Editing a nanobody against a Microviridae DNA binding protein

The starting design was a 118-residue nanobody that sat with all three CDR loops against its target, a DNA binding protein from an unclassified member of the Microviridae.

Target sequence: MILKVFTVYDSKVEAFLPPFFMKSKGEAVRGFTEVCNDSKSNFFKYPEDYTLFEVGSFDDATGKFDLHKTLVSIGLGVEFKKVADAKA

Starting nanobody: QVKLEESGGGLVQAGGSLRLSCAASGRTSSIYAIGWFRQTPGKERELVAAIQWSVGRTHYADSVKGRFTISRDNAKSTVYLQMNSLKPEDTAVYYCAARRLFDGRVYWGPGTQVTVSS

Co-folded model of the target and the binder:
């Protein structure tokens, strides 16, 4: 099965978080979006510091990665945060 | 915030079967993996089975491999543990646990008792 590989860059630490695998980009975006809108997460508190990237793919039948030549930016945390955060 | 709730536990004779359910609610779009753990009094919780949410890859403890099956229902945000050929040694409280992306916490259900009589 071909899995897609993703990571998040933390610009304040100047490092990437451990990579993670999903069947699709849509699932990765949904998961990242949900965390960006979770008031207890650092992604919610500092959304300008975190950028979601697609790294490439992994074939779990062969163990082979097929990496993008350069990381493909999907978006910055601020792009996924809801515009109005209710305090009620 | 992920809430987990187990069901399906109970008393069963050795050789019998039970099916446990773990219903997830709340922030379920960021769930990365769900697992079943079990604990007997005075011992640490041990991993029984786990499933990766998106990928569907499974893992089993050696003691249950071939007897237990973990599966998921994406539409219901529910994970199942089918337990066949139950032994008295399988008697424990069974806990569902989840990990979310980018969250170091493990979210636990309250647990369900499984008792296997000889």

Numbering runs sequentially along each chain, with no antibody scheme. Every structure and binding outcome here was predicted by computation, and none was measured.

The binder's CDR1 lay along the target helix carrying Glu34, while CDR2 met target Leu3, residues 21 to 23, Glu27 and Asp60. CDR3 put Leu101 and Phe102 against a hydrophobic patch around target Phe20, and Arg100 beside target Asp38. Each step edited the parent sequence, meaning the best binder so far.

Step 1 combined p.Ser30Thr and p.Val55Ser. Ser30 had touched target Gly31 and hydrogen bonded to Glu34, while Val55 had rested on target Leu3 and Phe21. The pair left predicted binding essentially unchanged and was not kept. Thr30 lay against target Glu34 and Val35 without the hydrogen bonds, and Ser55 only grazed the surface. New contacts elsewhere, including binder Arg100 against target Val35, may have offset the losses.

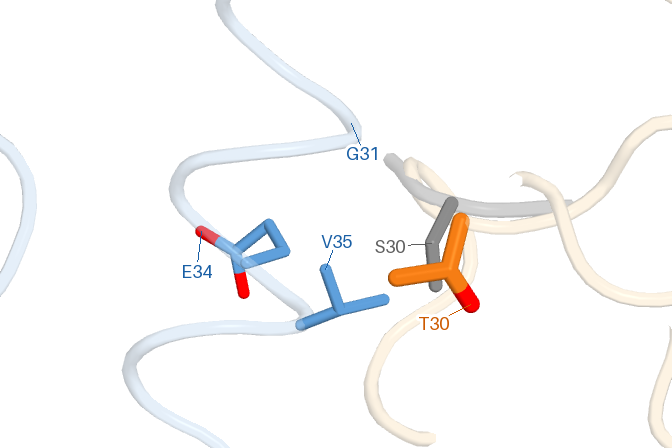
The p.Ser30Thr edit beside target Gly31, Glu34 and Val35, with the old side chain gray, the new one orange and target residues blue. Throughout, dashed lines are the polar contacts of just the one model drawn; the text counts only contacts that most of the models share.

Step 2 was p.Phe102Asn, at a ring nestled among target Val8, Leu17, Phe20, Val35 and Phe43. The model indicated that this probably impaired binding severely, so it was dropped. No reliable bound arrangement emerged. A small polar amide would fill that greasy pocket poorly and find few hydrogen bond partners there.

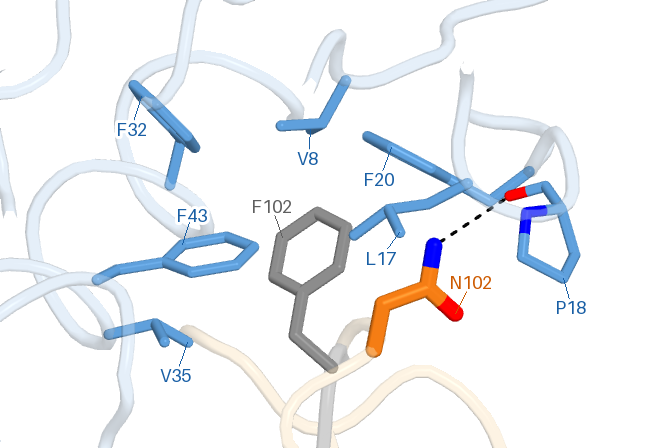
The p.Phe102Asn edit among target Val8, Leu17, Phe20, Val35 and Phe43.

Step 3 paired p.Gln52Ile with p.Arg105Tyr. Gln52 had made no consistent target contact, and Arg105 had sat near the like charge of target Lys40. Following these edits, the complex showed greatly impaired predicted binding, and both were discarded. The binder could not be placed with confidence, and the old contacts explained neither the loss nor which edit caused it.

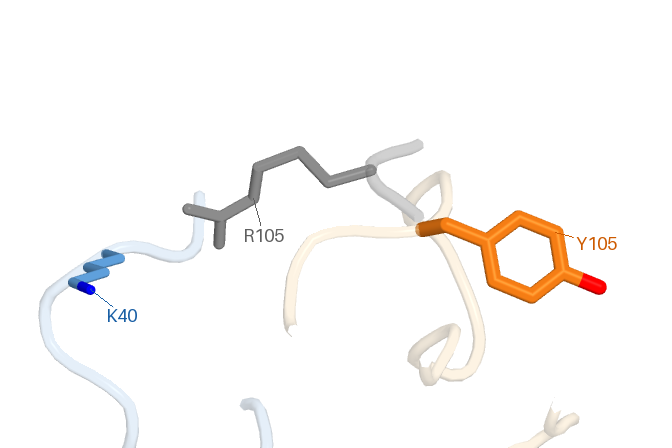
The p.Arg105Tyr edit near target Lys40.

Step 4 tried p.Tyr32Trp, where the tyrosine had leaned on target Phe20. In this model, the edit appeared to leave the binder worse at binding the target, so Tyr32 stayed. There was no dependable pose to inspect, but the larger indole may have fitted badly in the tyrosine's space.

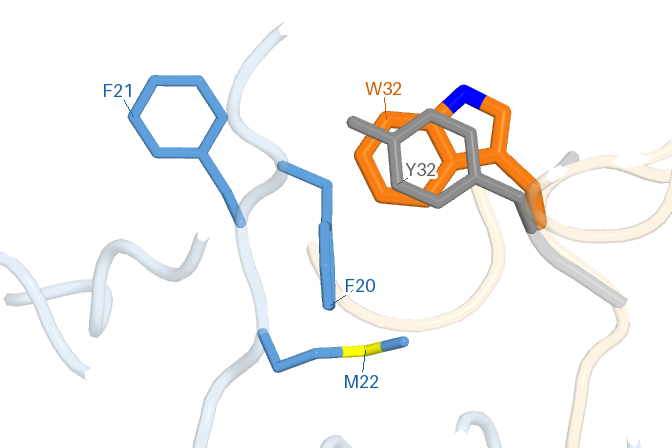
The p.Tyr32Trp edit beside target Phe20, Phe21 and Met22.

Step 5 was p.Arg57Tyr, replacing an arginine that had formed a salt bridge with target Asp60. It strengthened predicted binding and entered the parent sequence. Tyr57 hydrogen bonded to that same aspartate and also packed against target Leu3. Tyrosine likely suited this border between nonpolar and acidic surface because it offered a ring to one and a hydroxyl to the other.

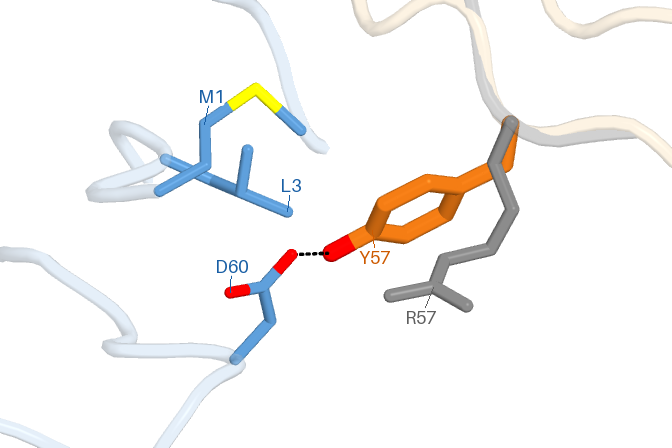
The p.Arg57Tyr edit with target Met1, Leu3 and Asp60.

Step 6 tested p.Tyr57Glu, exchanging the residue that now touched target Leu3 and Asp60. By prediction, this probably impaired binding, and the tyrosine was retained. Glu57 found no lasting contact. A carboxylate could replace neither the ring nor the hydrogen bond donor, and target Asp60 would tend to repel it.

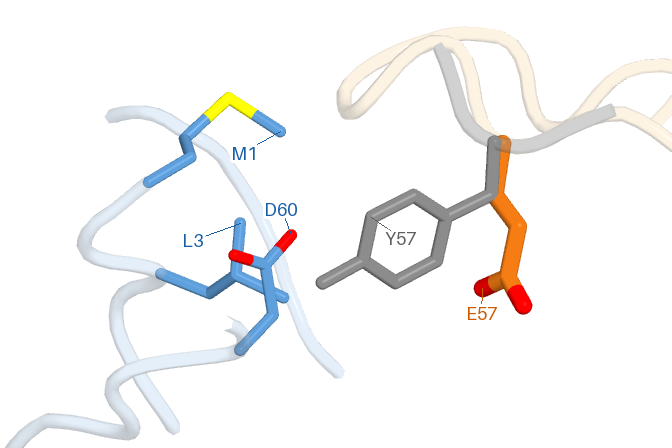
The p.Tyr57Glu edit with target Met1, Leu3 and Asp60.

Step 7 combined p.Ser29Ala and p.Tyr57Asp. Ser29 had hydrogen bonded to target Glu34 through both backbone and side chain, and Tyr57 had engaged target Leu3 and Asp60. Afterward the complex showed impaired binding in the model, and neither edit was kept. Ala29 touched target Arg30 and Glu34 but retained only the backbone bond, while Asp57 put negative charge beside target Asp60. That repulsion fitted the glutamate result, though the missing serine hydroxyl could also have mattered.

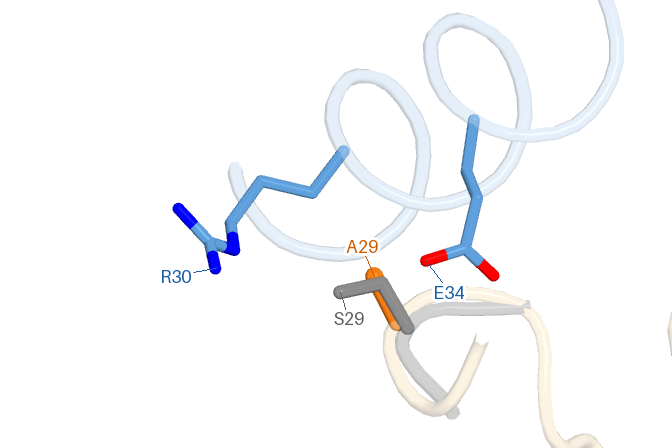
The p.Ser29Ala edit beside target Arg30 and Glu34.

Step 8 introduced p.Tyr57His and p.Leu101Trp. Tyr57 had spanned target Leu3 and Asp60, and Leu101 had lain against target Phe20, Met22 and Gly31. In this model, the pair appeared to leave the binder far worse at binding, and it was set aside. No trustworthy pose resulted. Tryptophan may have been too bulky against the helix at target Gly31, or histidine too short to do the tyrosine's job.

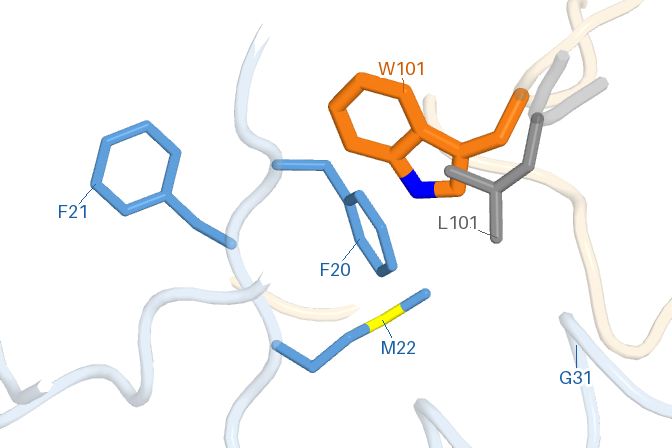
The p.Leu101Trp edit with target Phe20, Phe21, Met22 and Gly31.

Step 9 paired p.Ser30Asn with p.Tyr57Phe. Ser30 had sat against target Gly31 and bonded to Glu34, while Tyr57 had bonded to target Asp60 and touched Leu3. The edits sharply weakened predicted binding and were dropped. The binder's placement became uncertain. Phenylalanine lacked the hydroxyl for target Asp60, and asparagine may have crowded the helix, but their effects could not be separated.

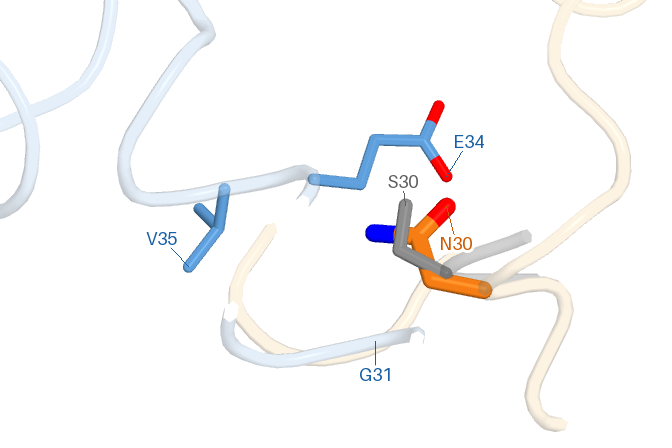
The p.Ser30Asn edit beside target Gly31, Glu34 and Val35.

Step 10 combined p.Ser29Asn and p.Phe102Leu. Ser29 had bonded to target Glu34, and in this parent Phe102 had touched target Val8, Phe20, Phe32, Val35 and Phe43. The calculation suggested that the pair probably improved binding, and both joined the parent sequence. Asn29 preserved the bonds to target Glu34 and reached Arg30, while Leu102 kept most of the pocket contacts. Binder Tyr32 gained a hydrogen bond to the target Phe21 backbone, although binder Ser30 lost its side-chain bond. The pocket evidently accepted a nonaromatic hydrophobe, but neither edit could be credited alone.

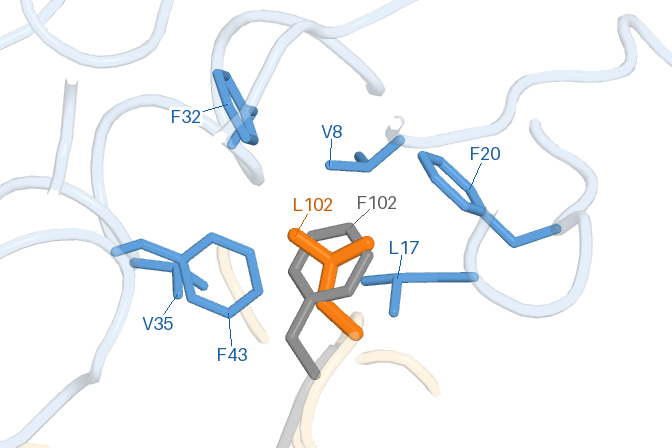
The p.Phe102Leu edit among target Val8, Leu17, Phe20, Phe32, Val35 and Phe43.

Step 11 brought in p.Arg27Ser and p.Val55Tyr. Arg27 had bonded to the target backbone at Glu34 and Asn37 but lay near the positive target Lys82. Val55 had touched target Leu3, Phe21 and Met22. Following these edits, the complex showed improved predicted binding, and both were carried forward. Ser27 simply rested on target Glu34, and Tyr55 spread across target Met1, Leu3, Phe21 and Lys23, while binder Tyr57 gave up its Leu3 contact. Broader packing, relief of charge repulsion or both could have explained the gain.

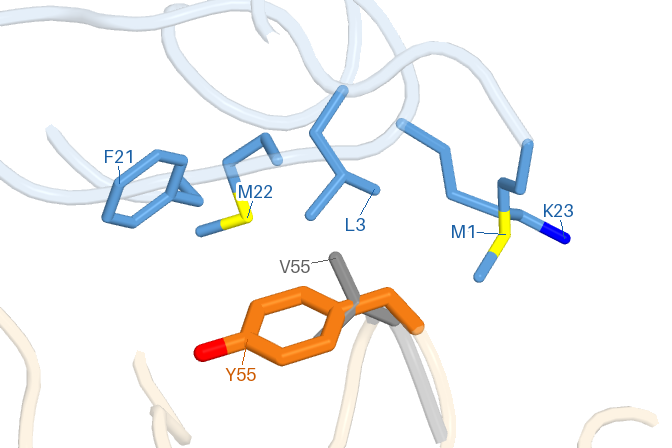
The p.Val55Tyr edit with target Met1, Leu3, Phe21, Met22 and Lys23.

Step 12 tried p.Ser30Arg with p.Tyr32Val. Ser30 had retained a backbone bond to target Glu34, and Tyr32 had touched target Phe20 and bonded to the Phe21 backbone. The modelled binder appeared far worse at binding, so the parent sequence stood. No convincing pose was found. Valine could not supply the tyrosine's reach or hydroxyl, and arginine may have lacked room against the helix.

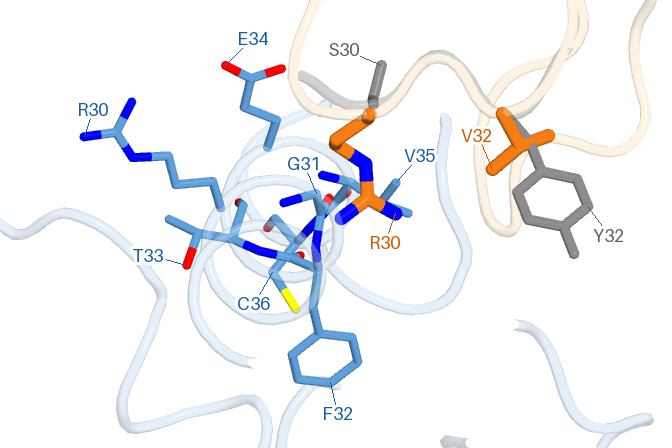
The p.Tyr32Val and p.Ser30Arg variant laid onto the parent's pose, beside target Arg30 through Cys36.

Step 13 combined p.Thr28Ile and p.Arg105Gln. Thr28 had only brushed target Glu34, while Arg105 had formed a salt bridge with target Asp38 close to Lys40. These edits left predicted binding about the same and were not adopted. Ile28 stayed just as peripheral, and Gln105 made no steady contact. Losing an attraction and a repulsion together may have roughly cancelled out.

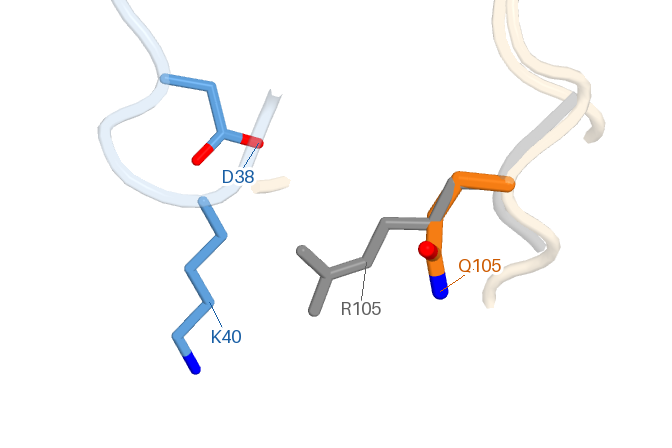
The p.Arg105Gln edit near target Asp38 and Lys40.

Step 14 paired p.Ile34Val with p.Arg105Gln. Binder Ile34 had no regular target contact, and Arg105 again started near target Asp38 and Lys40. In the prediction, this probably made no difference to binding, and the parent sequence was kept. Neither new residue engaged the target, reinforcing the inference that the Arg105 salt bridge was dispensable.

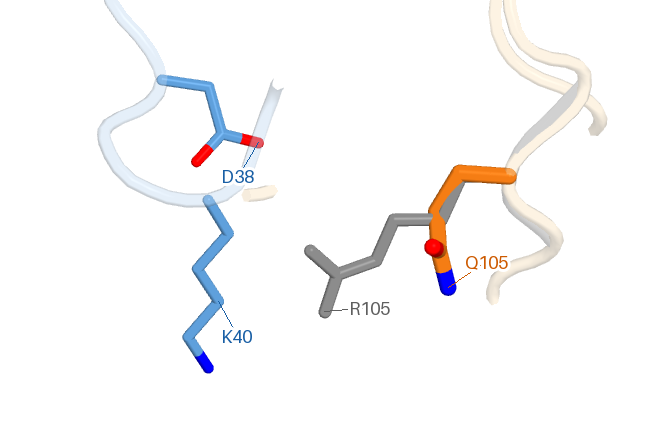
The p.Arg105Gln edit, here made alongside p.Ile34Val, with target Asp38 and Lys40.

Step 15 introduced p.Tyr57Lys and p.Arg100Lys. Tyr57 had touched target Met1 and bonded to Asp60, while Arg100 had packed against target Val35 and paired with Asp38. The resulting complex showed impaired computed binding, and the edits were dropped. Lys57 hardly reached target Asp60, and Lys100 kept the salt bridge but lost target Val35, as did binder Leu102. Positive charge alone apparently did not make up for the lost packing.

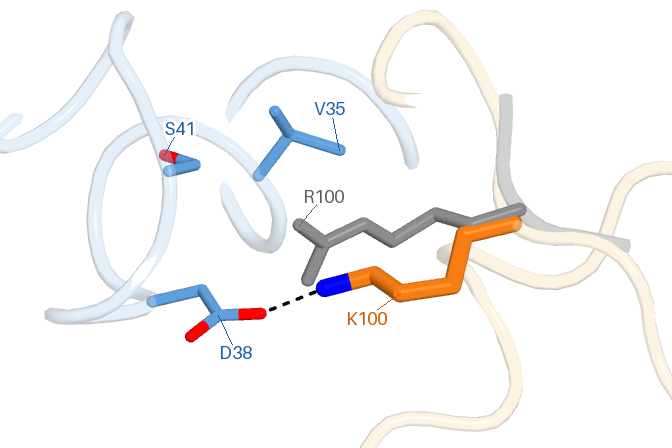
The p.Arg100Lys edit near target Val35, Asp38 and Ser41.

Step 16 combined p.Arg100Lys with p.Leu102Trp. Arg100 had engaged target Val35 and Asp38, and Leu102 had occupied the hydrophobic pocket. In this model, the pair appeared to leave the binder worse at binding, and it was not kept. Trp102 touched the same pocket residues plus target Gly31, but Lys100 barely met the target. Binder Leu101 lost target Met22 and Gly31, and binder Tyr32 lost its hydrogen bond. The indole may have displaced its neighbors, though the lysine could have shared the blame.

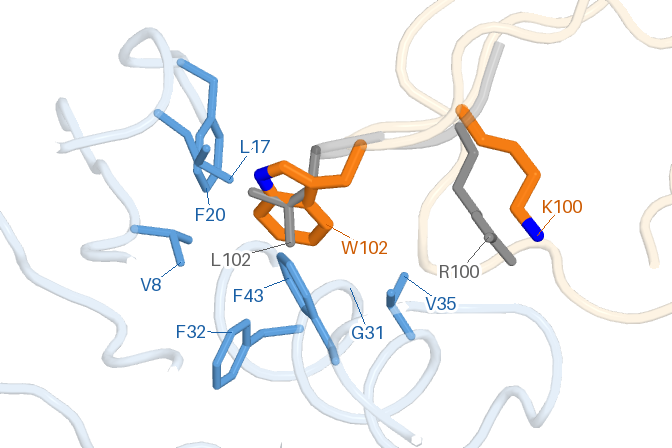
The p.Leu102Trp and p.Arg100Lys variant with target Val8, Phe20, Gly31, Phe32, Val35 and Phe43.

Step 17 paired p.Ser30Tyr with p.Arg100Lys. Ser30 had bonded through its backbone to target Glu34, and Arg100 had contacted target Val35 and Asp38. The edits greatly weakened predicted binding and were discarded. The model settled on no reliable pose. Since the other Lys100 variants had suffered less, crowding of the helix by Tyr30 was a plausible contributor.

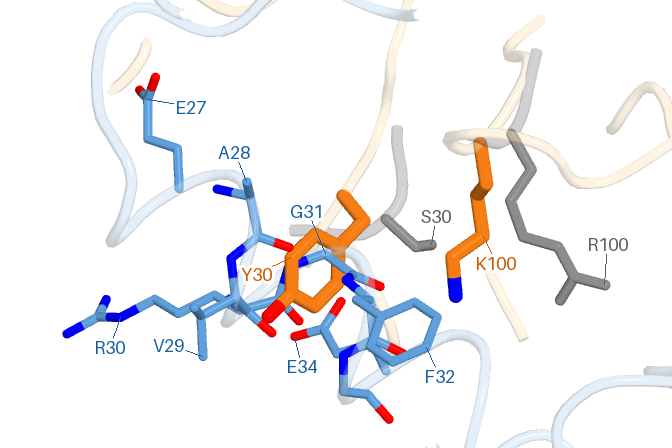
The p.Ser30Tyr and p.Arg100Lys variant laid onto the parent's pose, along target Glu27 through Glu34.

Step 18 tried p.Tyr55Trp and p.Tyr57Lys. Tyr55 had covered target Met1, Leu3, Phe21 and Lys23, and Tyr57 had touched target Met1 and bonded to Asp60. As modelled, the pair probably made no difference to binding, so the parent sequence remained. Lys57 had no stable contact, but Trp55 kept most of the packing, reached target Phe58 and hydrogen bonded to Asp60. The tryptophan may have taken over Tyr57's role.

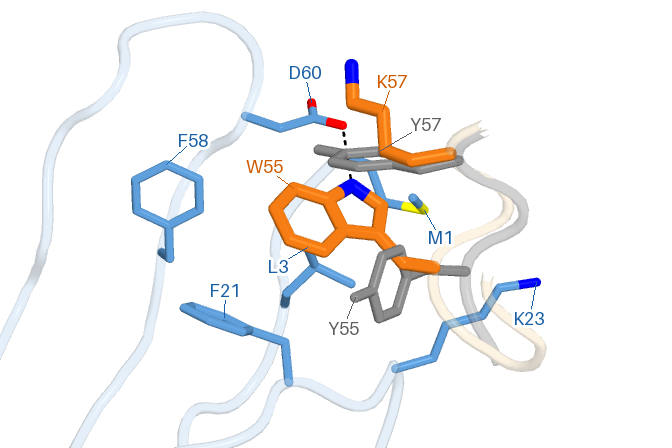
The p.Tyr55Trp and p.Tyr57Lys variant with target Met1, Leu3, Phe21, Lys23, Phe58 and Asp60.

The best design overall came from step 11 and carried p.Arg27Ser, p.Ser29Asn, p.Val55Tyr, p.Arg57Tyr and p.Phe102Leu. Its predicted binding was far better than the starting design's, with moderate confidence in the interface.

Final nanobody: QVKLEESGGGLVQAGGSLRLSCAASGSTNSIYAIGWFRQTPGKERELVAAIQWSYGYTHYADSVKGRFTISRDNAKSTVYLQMNSLKPEDTAVYYCAARRLLDGRVYWGPGTQVTVSS

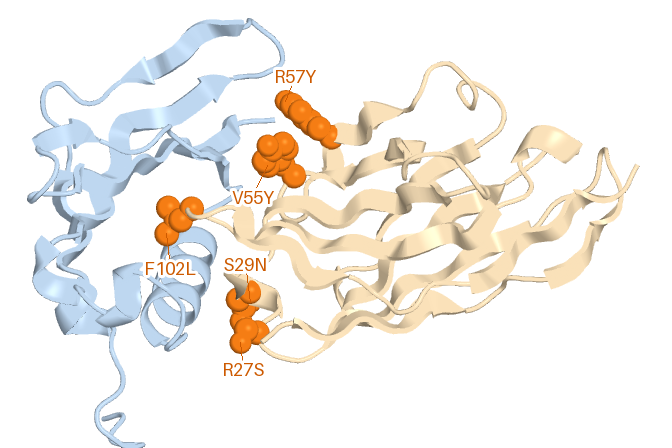
The whole final complex, with the target pale blue, the binder pale orange and side chains that differ from the start shown as orange spheres.

Taken together, the predictions favored a hydrophobic CDR3 core, with leucine or phenylalanine at binder position 102 in the pocket formed by target Val8, Phe20, Phe32, Val35 and Phe43. Beside it they favored Leu101, and Arg100 reaching both target Val35 and Asp38. In CDR2 they favored an aromatic at 55 over target Leu3 and Phe21, and a ring-borne hydrogen bond donor for target Asp60, from Tyr57 or possibly Trp55. Binder Ser54, which bonded to target Glu27 and the Lys23 backbone, was never varied. In CDR1 they favored Tyr32 against target Phe20, a small residue at 30 and a hydrogen bond donor at 29 facing target Glu34, with no need for arginine at 27.

The clearest things to avoid, on these predictions, were asparagine at binder position 102, an acid at 57 and tryptophan at 32. Larger residues at 30, tryptophan at 101 or 102, lysine at 100 and the Ile52 and Tyr105 combination also fared badly, but were only tested in paired edits, so each remained a suspect rather than an established cause.